A nanobody against mannose-1-phosphate guanylyltransferase/mannose-6-phosphate isomerase

The starting design is a nanobody that lies across several strands and adjoining loops of its target, mannose-1-phosphate guanylyltransferase/mannose-6-phosphate isomerase.

Target sequence: MQGFVDNIEALTEQNEDFRRVLYTGHNLQLVLMTLQPGDEIGEEVHDDRDQFFRIEVGSGEIWIDGKANQVKADDGIIVPQGASHNVVNTGKEPLRLYTIYGPPEHIDGTVHATAADAETGHEHFDGKTTE

Starting nanobody: QLQLVESGGGLVQPGGSLRLSCEASGFTVSTSYNGWYRQAPGKQRELVAFIFISGSTYYADSVKGRFTISRDNAKNTVYLQMNSLRPEDTAIYYCATRLPLDDDSGKLGEYWGKGTPVTVSS

All structures and binding outcomes here come from computation, and none was measured. Numbering is sequential along each chain, not by an antibody scheme.

In CDR2, Phe50 and Phe52 rest against target Trp63, Ile53 and Ser54 hydrogen-bond to target Glu40, and Tyr58 spans target Glu43, Asp65, Gly66 and Ser84. Tyr33 of CDR1 covers target Val88, while Arg98 of CDR3 forms a salt bridge with target Glu61.

The first variant, Asp102Trp in CDR3, is predicted to impair binding. The aspartate has no lasting partner and the tryptophan only grazes target Lys92, so the contacts do not explain the loss.

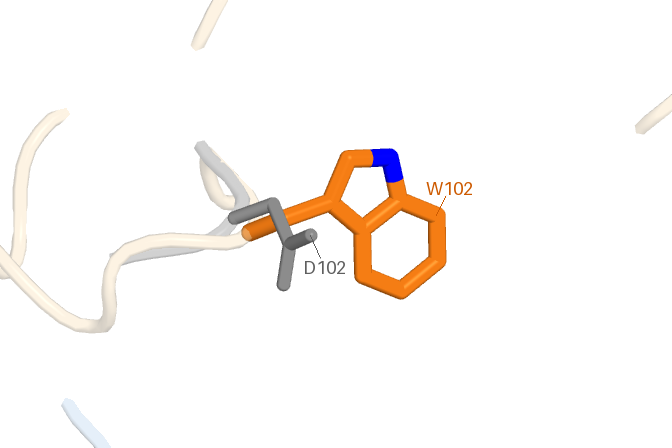
Asp102Trp, with the old side chain gray and the new one orange; target residues, blue in close-ups, are too distant to appear here. Dashes in these pictures mark polar contacts in a single prediction; a bond that most other predictions lack is treated as absent in the text.

Ser54Arg, in CDR2, leaves predicted binding about unchanged. Arginine trades serine's hydrogen bonds to target Glu40 for a salt bridge with target Asp39 and bonds to the target backbone at Pro37 and Gly38. Binder Ile53 and Tyr58 also lose hydrogen bonds, so gains and losses may cancel.

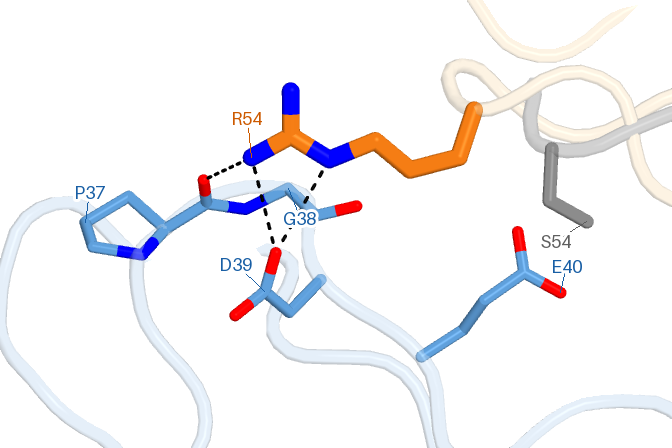
Ser54Arg beside target Pro37, Gly38, Asp39 and Glu40.

With Ser54Ala, the modelled interaction gets stronger, making this the best design so far. Alanine still touches target Glu40, but the backbone hydrogen bonding to that residue passes from binder positions 53 and 54 to Ser56. A small side chain may let the loop settle better around the glutamate.

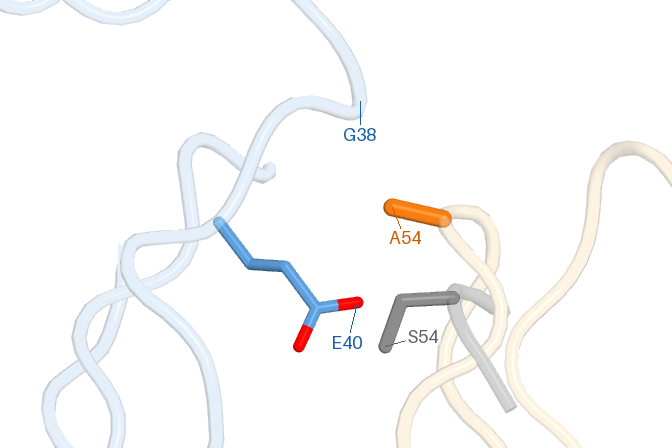
Ser54Ala with target Gly38 and Glu40.

Asp102Trp, now on the Ala54 design, is computed to be strongly unfavorable. Here the aspartate forms a salt bridge with target Lys92, which tryptophan merely brushes. Losing that pair, along with the backbone bond from binder Ser56 to target Glu40, probably accounts for the cost.

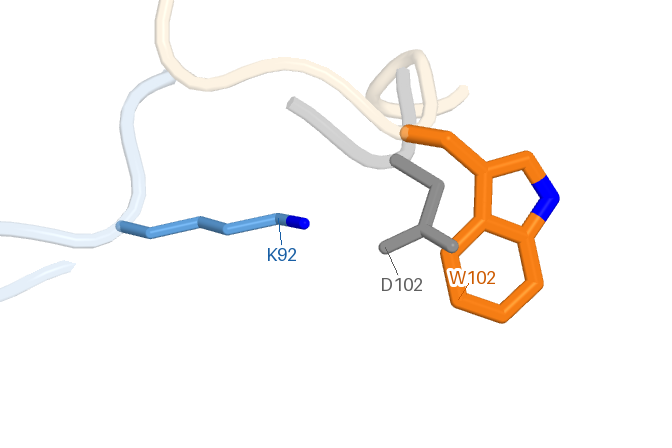
Asp102Trp near target Lys92.

The next variant combines Phe52Lys in CDR2 with Gly106Gln and Leu108Tyr in CDR3, and is far inferior by the score. It cannot be placed reliably on the target. Beforehand, Phe52 meets target Glu40, Trp63 and Val88, the Gly106 backbone bonds to target Ser59 and Thr90, and Leu108 leans on that threonine. Burying a charge or crowding CDR3 could each hurt, but the edits cannot be separated.

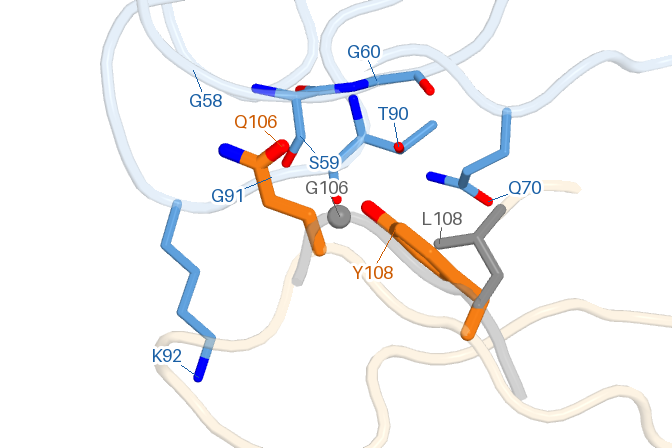
Gly106Gln and Leu108Tyr laid onto the earlier design's pose, near target Ser59, Gln70 and Thr90.

For Tyr33Leu, Phe50Ile and Lys107Gln, one in each CDR, the predicted effect is negative. Tyr33 covers target Val88 and Thr90 and bonds to the backbone of target Asn89, whereas leucine makes only glancing contacts. Ile50 keeps hold of target Trp63 and Gln107 settles against target Gln70, but binder Asp102 loses its salt bridge. The missing tyrosine is one plausible cause among several.

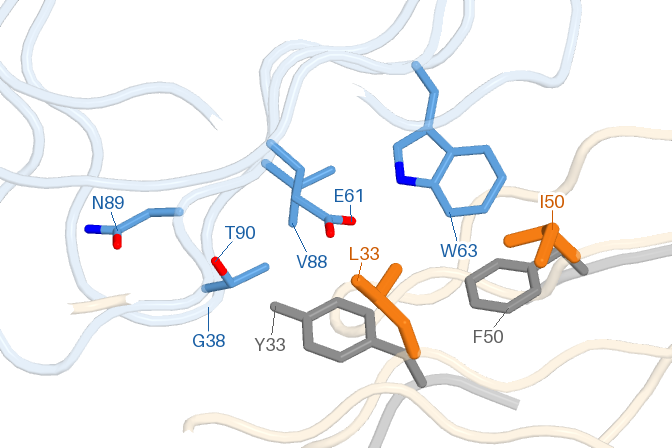
Tyr33Leu and Phe50Ile among target Glu61, Trp63, Val88, Asn89 and Thr90.

Ser56Lys, in CDR2, is predicted to impair binding severely. Serine hydrogen-bonds to target Glu40 and Asn86, and with lysine no dependable pose emerges. Although the neighbourhood is acidic, a long cation apparently cannot replace a short, well-placed hydroxyl.

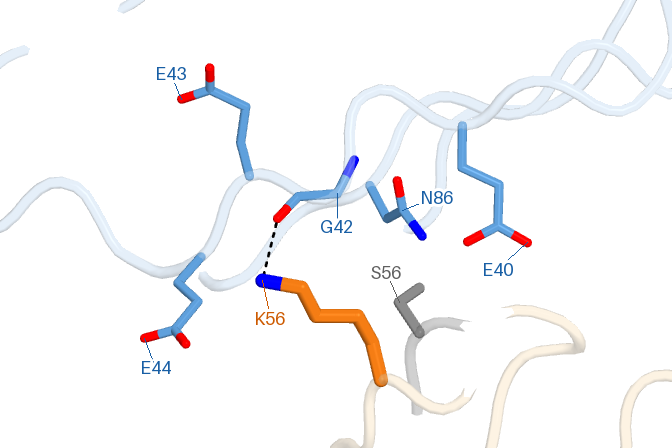
Ser56Lys with target Glu40, Glu43 and Asn86.

Tyr33Arg makes the modelled interaction much weaker and leaves the binding mode uncertain. Arginine presumably cannot reproduce the ring's fit over target Val88 and Thr90. Together with the leucine variant, this suggests a preference for an aromatic here.

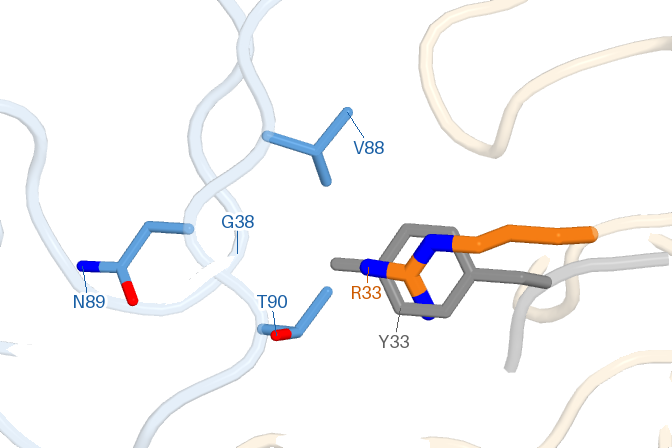
Tyr33Arg beside target Val88, Asn89 and Thr90.

Leu99Ile, Asp102Trp and Lys107Glu, all in CDR3, are together computed to be favorable, and join Ala54 in the best design so far. Tryptophan gives up the salt bridge to target Lys92 but now lies against target Pro37, Gly38 and Thr90, an uncharged surface suited to a broad ring. Binder Arg98 also gains contact with target Trp63. Before and after, binder position 99 has no persistent partner and position 107 only skims target Gln70. Since tryptophan alone was unfavorable twice, its new seat seems to depend on the accompanying edits.

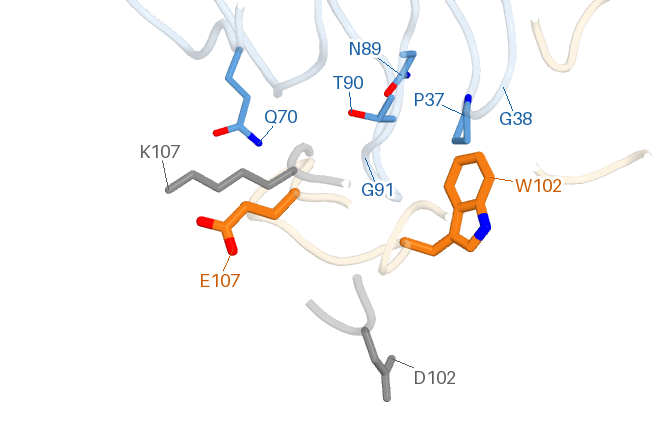
Asp102Trp and Lys107Glu, with the old binder laid onto the new pose, near target Pro37, Gly38, Gln70 and Thr90.

Next door, Asp103Trp has a large negative predicted effect. The aspartate pairs backbone to backbone with target Lys92, while tryptophan finds no stable contact. The side chain may therefore matter by shaping the loop.

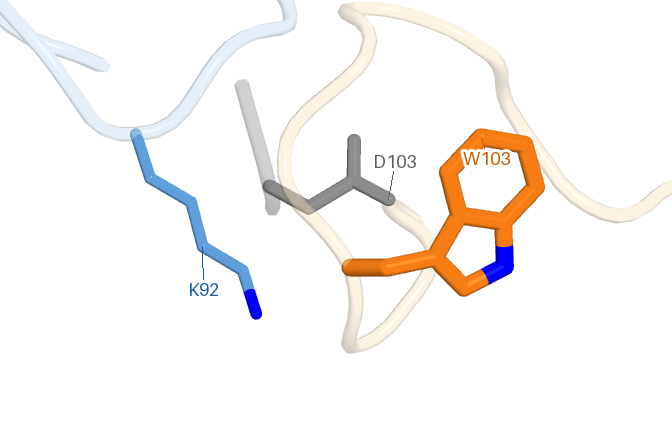
Asp103Trp with target Lys92.

The reversion Glu107Lys is predicted to impair binding greatly, which isolates Glu107 as important in this design. Either residue only brushes target Gln70, so direct contact does not explain it. Elsewhere, binder Arg98, Trp102 and Leu108 lose contact with target Trp63, Thr90 and Glu61, respectively. Glutamate may help organize CDR3, and it stays.

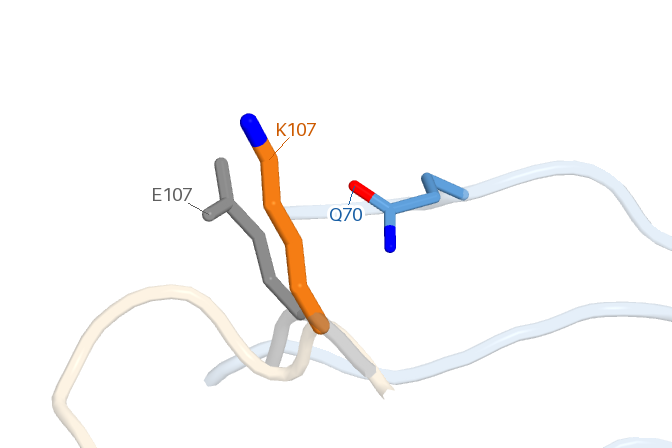
Glu107Lys near target Gln70.

Ser105Thr, also in CDR3, is superior by the score and is carried forward. Both residues bond through their backbone to target Ser59, and binder Gly106 now adds a backbone bond to target Gln70. The branched threonine may restrict the loop to a useful shape.

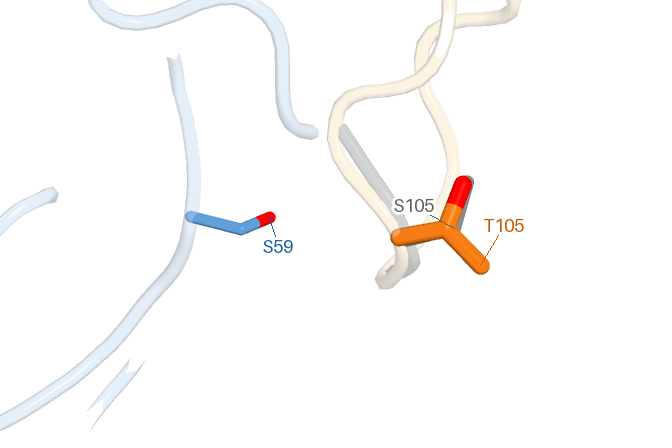
Ser105Thr beside target Ser59.

Back in CDR2, Tyr58Gln is computed to be highly unfavorable. Glutamine still meets target Glu43 and bonds to the backbone of target Gly66, but lacks the ring's contact with target Asp65 and Ser84. Binder Gly55 and Ser56 also lose hydrogen bonds, suggesting that tyrosine braces the loop.

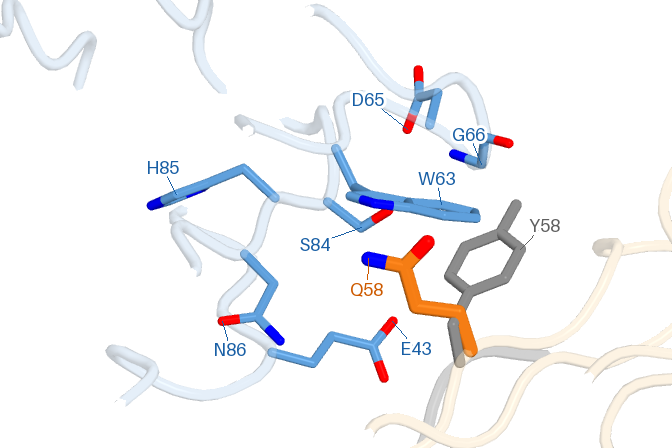
Tyr58Gln among target Glu43, Asp65, Gly66 and Ser84.

With Phe50Tyr, Tyr58Asn and Gly106Ser, the modelled interaction gets far weaker, and no trustworthy pose remains. The edits alter the ring against target Trp63, remove the broad CDR2 tyrosine, and add a side chain where the CDR3 backbone bonds to target Ser59, Gln70 and Thr90. The previous variant makes position 58 a suspect, though any of them could contribute.

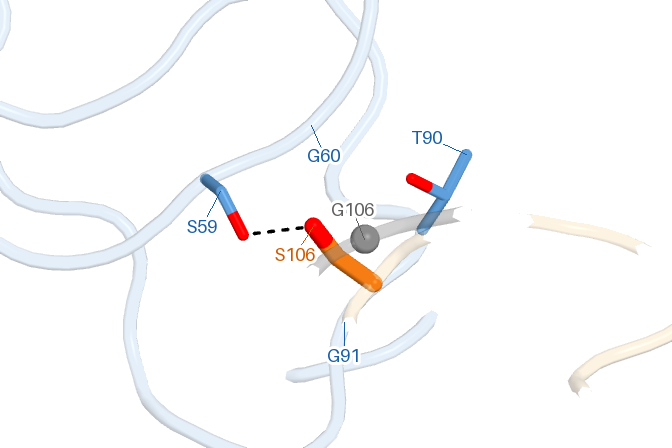
Gly106Ser with target Ser59, Gly60, Thr90 and Gly91.

Ile53Met, in CDR2, is predicted to be roughly neutral and is not kept. Both side chains only graze target Gly38, consistent with a peripheral position.

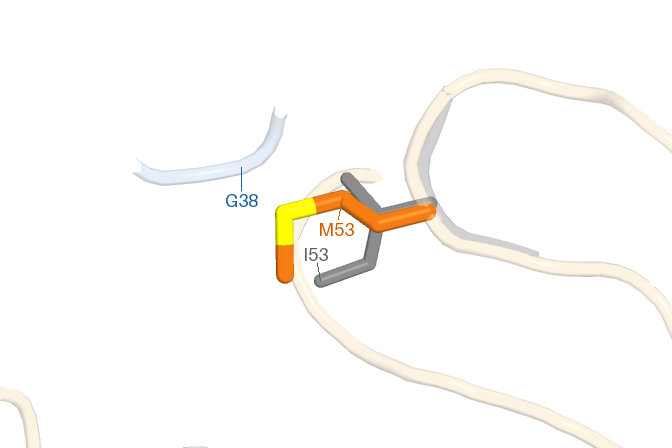
Ile53Met near target Gly38.

The best design overall carries Ser54Ala, Leu99Ile, Asp102Trp, Ser105Thr and Lys107Glu. It is predicted to bind far better than the start, with a confidently modelled interface.

Final nanobody: QLQLVESGGGLVQPGGSLRLSCEASGFTVSTSYNGWYRQAPGKQRELVAFIFIAGSTYYADSVKGRFTISRDNAKNTVYLQMNSLRPEDTAIYYCATRIPLWDDTGELGEYWGKGTPVTVSS

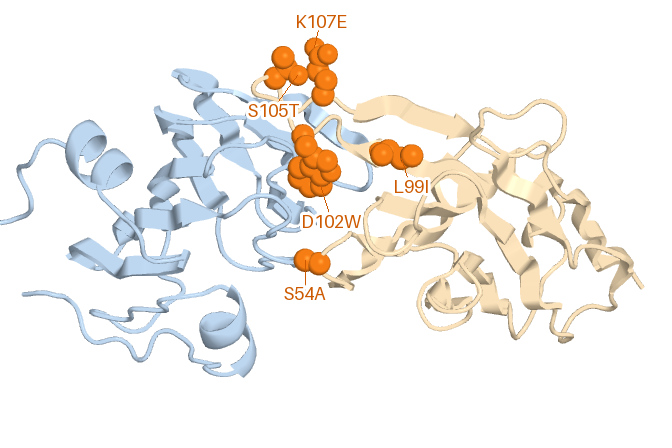
The whole final complex, with the target pale blue, the binder pale orange and side chains that differ from the start as orange spheres.

The predictions favor a binder with an aromatic core: Tyr33 over target Val88 and Thr90, Phe50 and Phe52 against target Trp63, and Tyr58 across target Glu43, Asp65, Gly66 and Ser84. The evidence is firmest for the tyrosines, which were each edited alone. Around target Glu40 they favor small residues, Ala54 and a hydrogen-bonding Ser56. Binder Arg98, never edited, supplies the salt bridge to target Glu61.

In CDR3, they favor a loop whose backbone reaches target Ser59, Gln70, Thr90 and Lys92, using Asp103, Thr105 and Gly106. Trp102 suits target Pro37 and Gly38, but appears in an improved design only alongside Ile99 and Glu107. The predictions argue against replacing the core tyrosines with non-aromatic residues, putting tryptophan at binder position 103, or placing positive charges at binder positions 33, 56 or 107, however acidic the target site looks.